The starting design was a 78-residue minibinder against a DUF3805 domain-containing protein from Spirochaetia.

Target: MKRFRGTFFDLEYSDTWEMEIIENVPCFFDPDGIGALQAAAFREPEGTPFNPIEQLGAYLERHGLTLDTDRVAVFDLPSGLQAAACEFMKDDRFWLVNCIVKGDKMLLMLWNSDALPDADTAEAIGRTVMTIRFYD

Starting binder: MVDVLIKKTKEPNVSELDVEVYVEKGGEIKHYKMRLRPLSENGRFSFYFYDLAKAFAEYIYERVDPDSRVYIYIYFYN

This is the structural model for those sequences.
């Protein structure tokens, strides 16, 4: 696994994947694959704790979608971070969104692809998400 | 050497997943657990959430001493 260190987080990603920073957002992708995983980091300006479900809802709303509560999962990462995830199709593209939070820190892990990813790609995304840690 | 045992309680038509990992070395046992829950009671997991459960188990497995014995249990509920 390769390591990426961001402003308040780090993560690991597949040895066969590449990383590019596009408009200050790190993007991770298999050069032989169909999509990319973006890691967008946010701080709450007033110091109020983020709610991951509320943030997923806000993200979808900004894209003209309504969050389907039947298609949202909630879980904790090994690092103790709270997470919520959803997936959807829009304009024939697949989206998978993980919102990971602790206090006033949020990491939005955004996967987007032309089609549903295969099992190896889905596994690589999940492995990366599980490695996420926030700095104190 | 690492031994991996996967035990399923039911075939998914799944609304909840529990993943438990037990790591035994030298008579000491460590226990790791992740719970995946849909937000609503009528929610259904997509393909990604099963891969998240596997990723949790793999995360623990890759970070344990190779002399450890690892037991992985995935529980499916409907």
């Amino acid at each position: 696994m390769k390591r990426f260190r961001g402003t308040f987080f780090d993560l690991e990603y597949s040895d066969t994947w590449e990383m590019e920073i596009i408009e200050n957002v790190p993007c991770f992708f298999d050069p032989d694959g169909i999509g990319a995983l973006q890691a967008a980091a946010f701080r709450e300006p007033e110091g109020t704790p983020f709610n991951p479900i509320e943030q997923l809802g806000a993200y979808l709303e900004r894209h003209g979608l309504t969050l389907d509560t039947d298609r949202v999962a909630v879980f904790d990462l090994p690092s103790g971070l709270q997470a919520a995830a959803c997936e959807f199709m829009k304009d024939d593209r697949f989206w998978l969104v993980n919102c990971i939070v602790k206090g006033d820190k949020m990491l939005l892990m955004l996967w987007n692809s032309d089609a549903l990813p295969d099992a190896d790609t889905a596994e690589a995304i999940g492995r990366t998400v599980m490695t996420i840690r926030f700095y104190d | 050497m690492v031994d991996v045992l996967i035990k399923k309680t039911k075939e998914p038509n799944v609304s909840e997943l529990d993943v438990e990992v037990y790591v035994e070395k030298g008579g000491e046992i460590k226990h790791y657990k992740m719970r995946l829950r849909p937000l609503s009671e009528n929610g259904r997991f997509s393909f990604y959430f099963y891969d998240l459960a596997k990723a949790f188990a793999e995360y623990i497995y890759e970070r344990v001493d190779p002399d450890s014995r690892v037991y992985i249990y995935i529980y499916f509920y409907n």

The binder's third strand paired with the target's backbone at Val74, and the following loop ran past target Thr69, Asp70 and Val72. The binder's helix laid Phe47, Tyr48, Phe49, Leu52, Ala55, Phe56 and Tyr59 across the target's sheet and the helix spanning Ala122 to Thr131, with salt bridges at the edge. All structures and outcomes here were computed, not measured.

The first candidate was Asn42→Asp + Phe47→Arg + Tyr59→Gln. Its predicted affinity seemed far lower than that of the starting design, and it had no reliable pose. Binder Phe47 had rested against target Phe94, Leu116, Pro117 and Ala122, and Tyr59 against target Pro78, Met130 and Thr131. Polar replacements plausibly suited neither patch, while the new Asp42 may have been repelled by target Asp70.

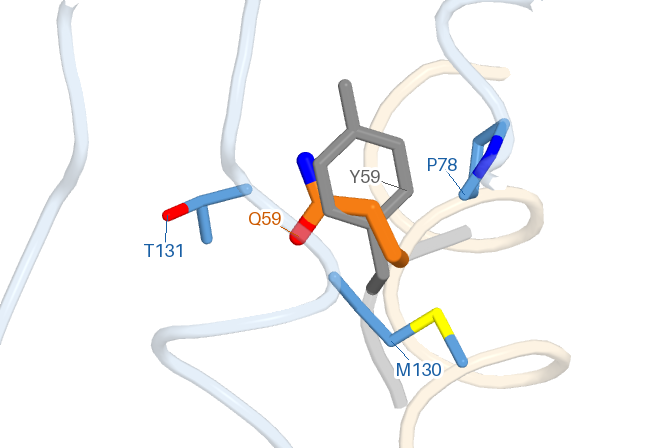
Tyr59→Gln with target Pro78, Met130 and Thr131; close-ups show old side chains in gray, new ones in orange and target residues in blue. Throughout, dashed lines are the polar contacts of just the one model drawn; a bond that most other predictions lack is treated as absent in the text.

Leu36→Asp + Phe47→Tyr + Ala55→Lys, set against the working design, was predicted to bind far more weakly. Its placement was uncertain. Binder Leu36 had touched target Phe75, and Ala55 had sat against target Gly126 and Arg127. Burying charges there would probably be costly, so the milder edit at 47 could not be judged.

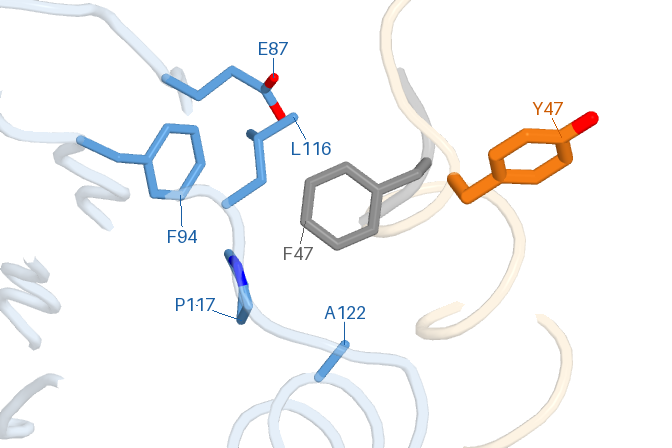
Phe47→Tyr with target Phe94, Leu116, Pro117 and Ala122.

Modelled binding by Leu39→Val + Ser40→Asn + Ser46→Tyr trailed that of the working design, with no dependable pose. Binder Leu39 had reached target Ile53, Thr69 and Val72, while the serines at 40 and 46 had hydrogen-bonded to target Asp70 and Glu87. The edits may have disturbed how this loop sat.

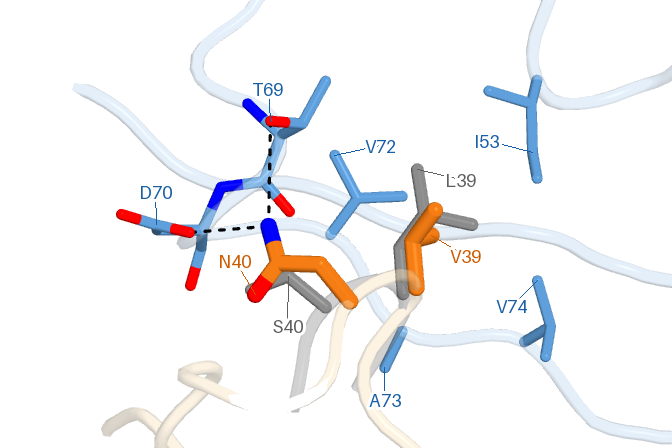
Leu39→Val and Ser40→Asn with target Ile53, Thr69, Asp70 and Val72.

Relative to the working design, Leu39→Lys + Phe47→Lys + Glu58→Leu weakened the predicted association. The complex could not be modelled with confidence. Two hydrophobic contact residues had become charged, and binder Glu58's salt bridge to target Arg127 was no longer possible. Any of these could have mattered.

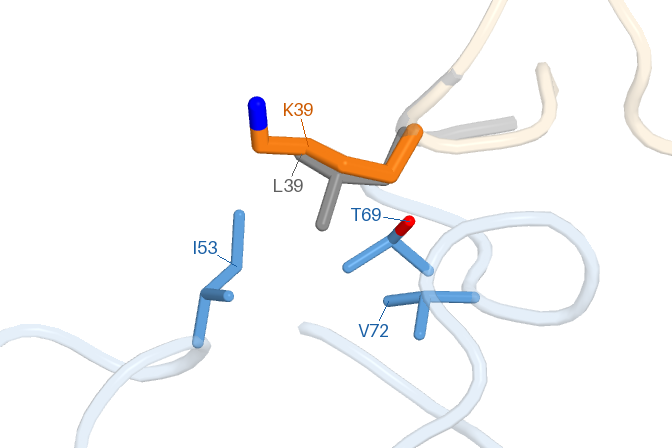
Leu39→Lys with target Ile53, Thr69 and Val72.

Asp3→Glu + Met34→Ala + Asp51→Ser was compared with the working design, and its computed binding was judged about equivalent. Binder position 3 stayed off the interface, and Ala34 lost methionine's contacts with target Phe75 and Met130. Ser51 kept touching target Ala122 and added Glu123, which also gained a salt bridge from binder Lys54. Gains and losses may have cancelled, and the edits were dropped.

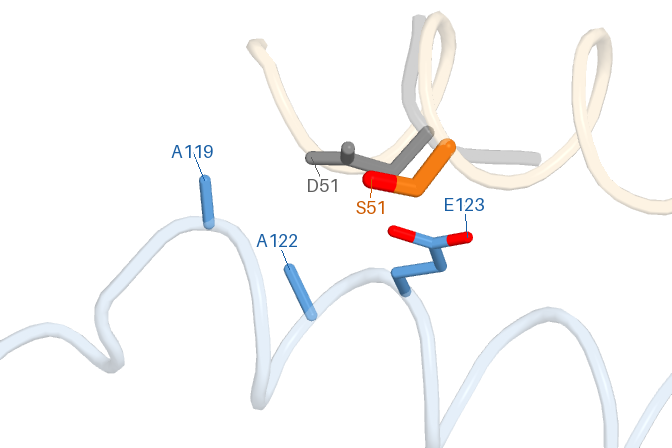
Asp51→Ser with target Ala119, Ala122 and Glu123.

Asp51→Ala alone raised predicted binding. Where aspartate had touched only target Ala122, alanine also met Glu123. The salt bridge from binder Lys54 to that glutamate appeared again, and binder Phe47 reached target Ala119, although Ser40 lost a backbone hydrogen bond to target Thr69. Removing a negative charge beside Glu123 probably helped, as the serine had also suggested. This became the working design.

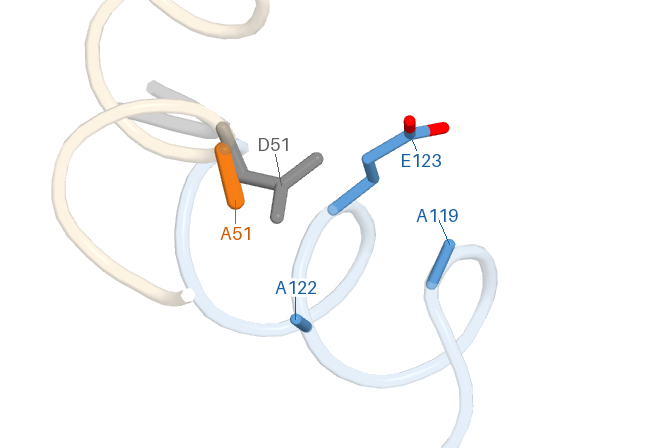
Asp51→Ala with target Ala119, Ala122 and Glu123.

For Leu36→Met + Ala51→Trp + Leu52→Ala, computed affinity appeared lower than the working design's. Binder Met36 still met target Phe75, and Trp51 touched target Ala119 and Ala122 but not Glu123. Ala52 only grazed target Met130, where leucine had engaged both it and Phe75, and binder Tyr48 lost target Ile125. A cavity at 52 or excess bulk at 51 could explain the decline.

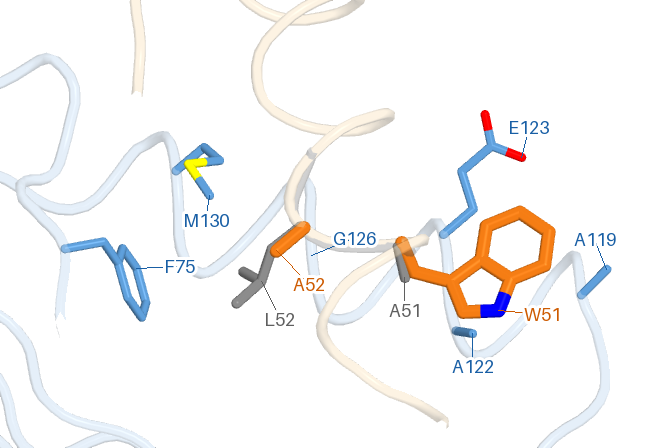
Ala51→Trp and Leu52→Ala with target Phe75, Ala122, Glu123 and Met130.

Next came Ser40→Gly + Arg44→Met + Arg63→Leu, expected to bind less tightly than the working design. Three of the binder's polar links to the target disappeared at the edited sites: the hydrogen bond from 40 to Asp70, the backbone bond from 44 to Asp70, and the salt bridge from 63 to Glu12. The new side chains offered little in return.

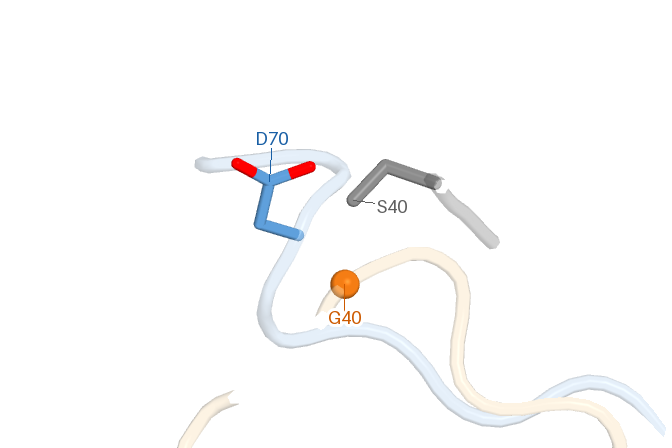
Ser40→Gly with target Asp70, the old binder laid onto the new pose.

Predicted binding by Arg37→Trp + Ala55→Val + Tyr59→Gln fell far behind the working design's, and no trustworthy pose emerged. Binder Arg37 had paired with target Val74 through its backbone, which tryptophan could in principle also do. Likelier causes were a branched valine crowding target Gly126 and the loss of the ring beside target Pro78 and Met130.

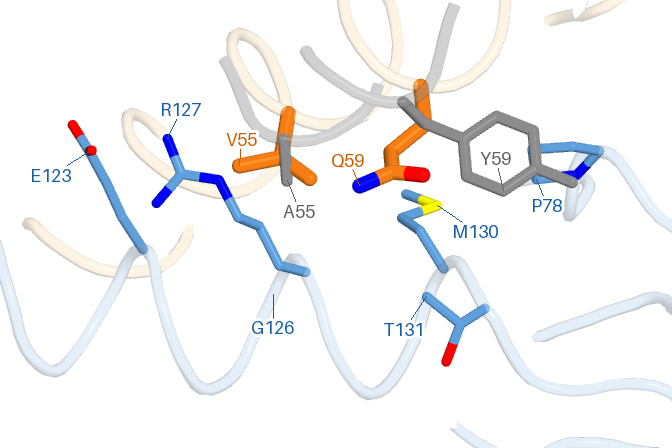
Ala55→Val and Tyr59→Gln with target Pro78, Gly126, Arg127 and Met130.

Arg37→Lys + Pro38→Ala + Phe45→Leu strengthened the modelled association relative to the working design. Binder Lys37 kept the backbone bond to target Val74, Ala38 brushed target Val72 and Ala73 as proline had, and Leu45 made slight contact with Ala73. Binder Arg44 and Tyr48 lost hydrogen bonds, so the contacts did not explain the gain. All three edits were carried forward.

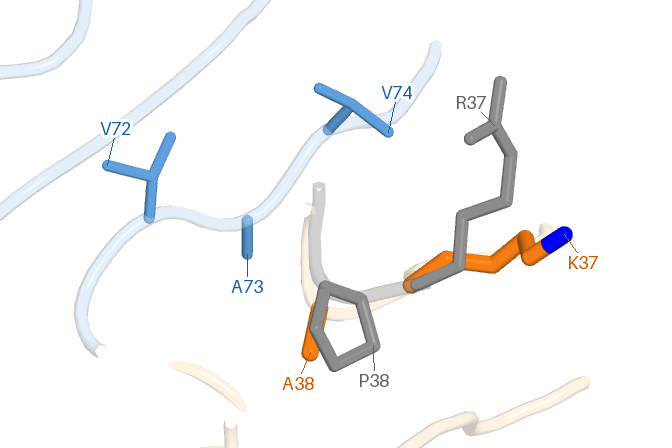
Arg37→Lys and Pro38→Ala with target Val72, Ala73 and Val74.

Glu20→Asn + Leu36→Ile + Ser40→Lys was weighed against the new working design, and its predicted binding was judged far better. Binder position 20 remained off the interface, and Ile36 kept leucine's contact with target Phe75. Lys40 lay against target Asp70, giving up serine's hydrogen bond and its contact with Thr69. Charge attraction may have helped, but no salt bridge appeared and the contacts left so large a gain unexplained. The three edits joined the working design.

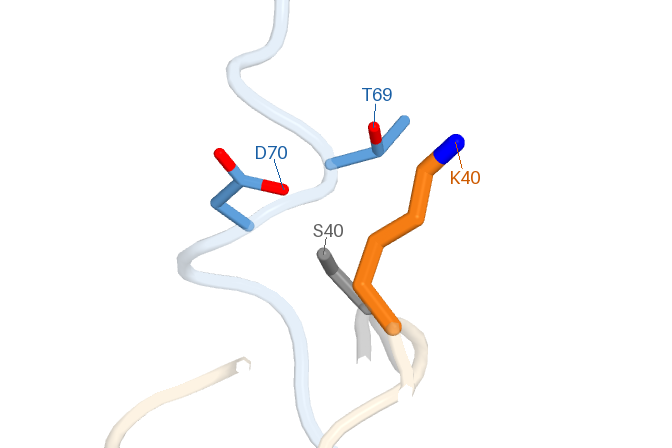
Ser40→Lys with target Thr69 and Asp70.

With Arg44→Phe + Ser46→Gln + Ile60→Tyr, computed binding dropped sharply. Binder Phe44, replacing an arginine that had skimmed target Asp70, settled against target Phe94, Leu96, Pro117 and Ala122, and Tyr60 reached target Pro78. However, Gln46 lost the hydrogen bond to target Glu87, and binder Leu39 lost target Ile53, Thr69 and its backbone bond to Val72. The loop had apparently rearranged, and its new contacts did not compensate.

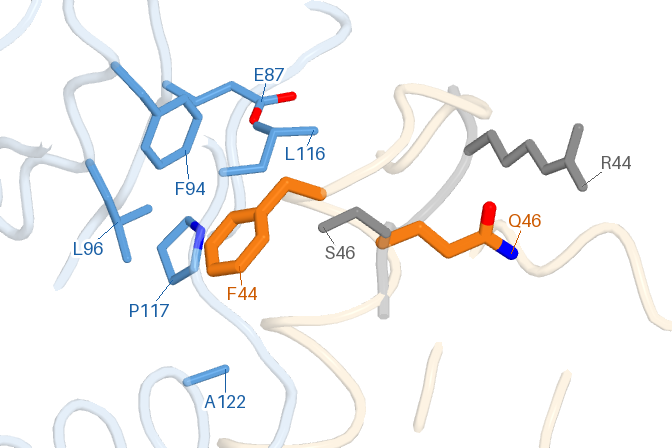
Arg44→Phe and Ser46→Gln with target Glu87, Phe94, Leu96 and Ala122, the old binder laid onto the new pose.

Ala55→Leu, on its own, seemed to have far lower predicted affinity than the working design. Alanine had fitted against target Gly126, Arg127 and Met130; leucine traded Met130 for Glu123. Nearby, binder Ala51 lost target Ala122, Leu52 lost target Val129, and Lys54 lost its packing against target Glu123. The larger side chain probably wedged the helices apart, consistent with the earlier candidates carrying lysine or valine here.

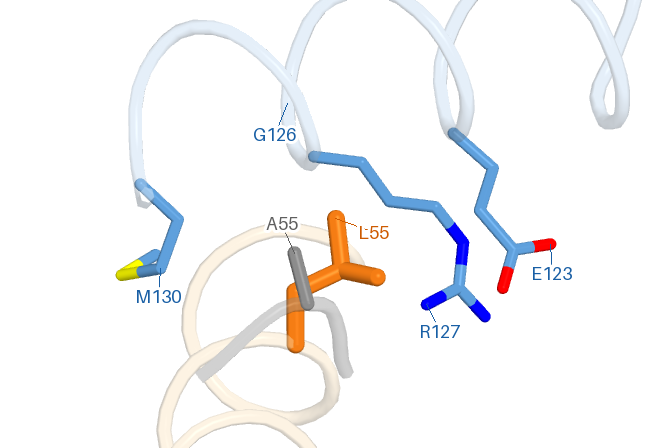
Ala55→Leu with target Glu123, Gly126, Arg127 and Met130.

Met34→Asn + Arg44→Phe + Tyr75→Lys, versus the working design, bound more weakly in the model. Binder Asn34 exchanged contacts with target Phe75 and Met130 for a hydrogen bond to the backbone of Asp76. This time Phe44 touched target Arg71 and made a backbone bond to Asp70, while binder position 75 stayed clear of the target. The lost hydrophobic cover at 34 was a plausible contributor.

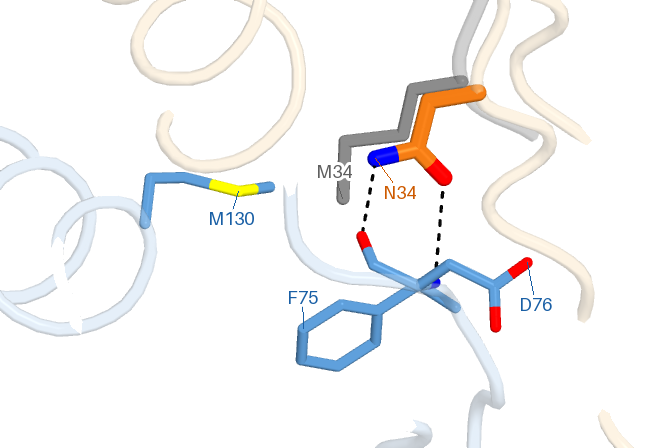
Met34→Asn with target Phe75, Asp76 and Met130.

Computed binding by Tyr48→Phe + Phe49→Trp + Glu58→Gln lagged far behind that of the working design. Lacking a hydroxyl, binder Phe48 lost the hydrogen bond to target Asn98, though it stayed against Leu96 and Ile125. Trp49 added target Phe75 and Leu96 to Ala73 and Ala85. Gln58 still touched target Arg127, but the salt bridge passed to binder Glu62. Contacts from binder Ala51 and Leu52 also thinned, suggesting that the larger ring had shifted the helix.

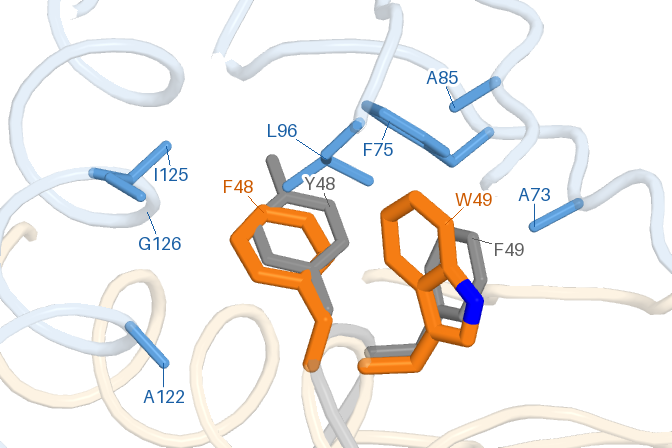
Tyr48→Phe and Phe49→Trp with target Ala73, Phe75, Ala85, Leu96 and Ile125.

Arg35→Lys did not appreciably alter the predicted association. The binder's arginine had only skirted target Val74, Phe75 and Asp76, and lysine skirted the first two. The swap conserved charge at a marginal site and was not kept.

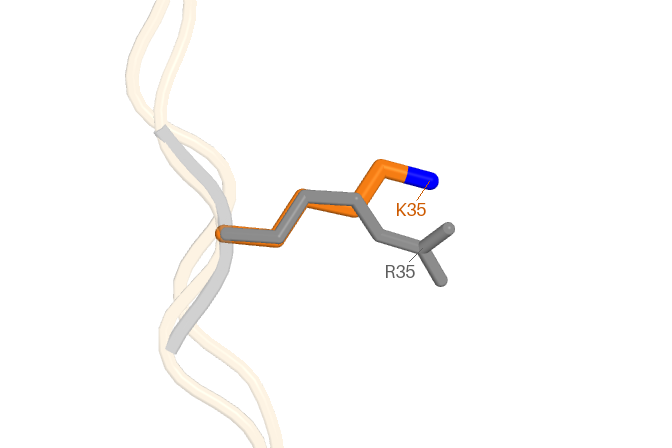
Arg35→Lys, with no target residue close enough to be drawn.

Glu41→Pro + Ser46→Gln + Phe47→Leu was assessed against the working design, and its modelled binding was judged about the same. Binder position 41 made no lasting contact either way. Gln46 touched target Arg71 and Glu87 in place of serine's hydrogen bond, and Leu47 only grazed target Pro117, whereas phenylalanine had met Ala122. Both sites apparently had some latitude, but the working design stayed unchanged.

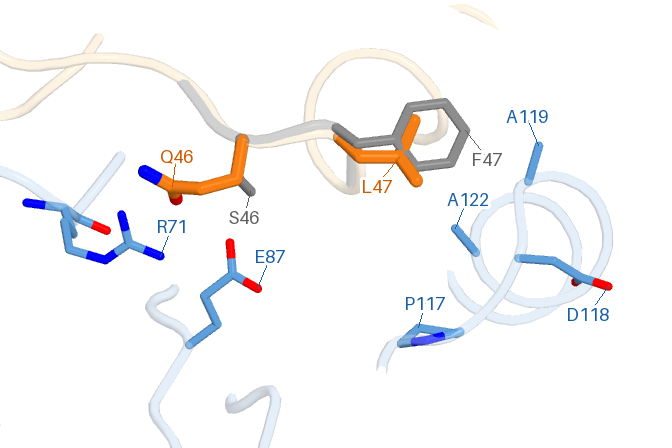
Phe47→Leu and Ser46→Gln with target Arg71, Glu87, Pro117 and Ala122.

The best design overall carried Glu20→Asn + Leu36→Ile + Arg37→Lys + Pro38→Ala + Ser40→Lys + Phe45→Leu + Asp51→Ala. It was predicted to bind far better than the start, with a confidently modelled interface.

Final binder: MVDVLIKKTKEPNVSELDVNVYVEKGGEIKHYKMRIKALKENGRLSFYFYALAKAFAEYIYERVDPDSRVYIYIYFYN

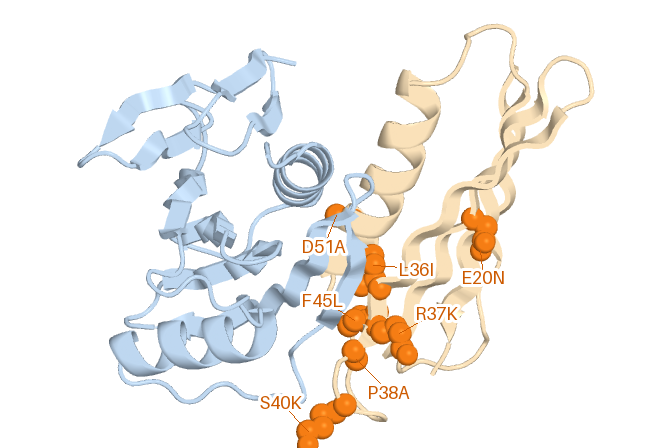
The final complex, target in pale blue and binder in pale orange, with side chains that differ from the start as orange spheres.

The predictions favored a binder helix lying close against the target's helix. Single edits gave the clearest evidence: a small, uncharged residue at binder 51 beside target Glu123, and alanine at 55 opposite target Gly126. Combined edits supported, less directly, hydrophobic side chains at 34, 36 and 52 around target Phe75, leucine at 39 by target Ile53, and tyrosine at 59 over target Pro78 and Met130. The favored design also kept Tyr48 bonded to target Asn98, Phe49 over target Ala73 and Ala85, and backbone pairing from 37 and 39 to target Val74 and Val72. At the rim, it placed Lys40, Lys54, Glu58 and Arg63 by the target's oppositely charged Asp70, Glu123, Arg127 and Glu12. The predictions argued against bulk at 55, charges on the hydrophobic contact sites, and extra contacts gained by pulling Leu39 away from the target.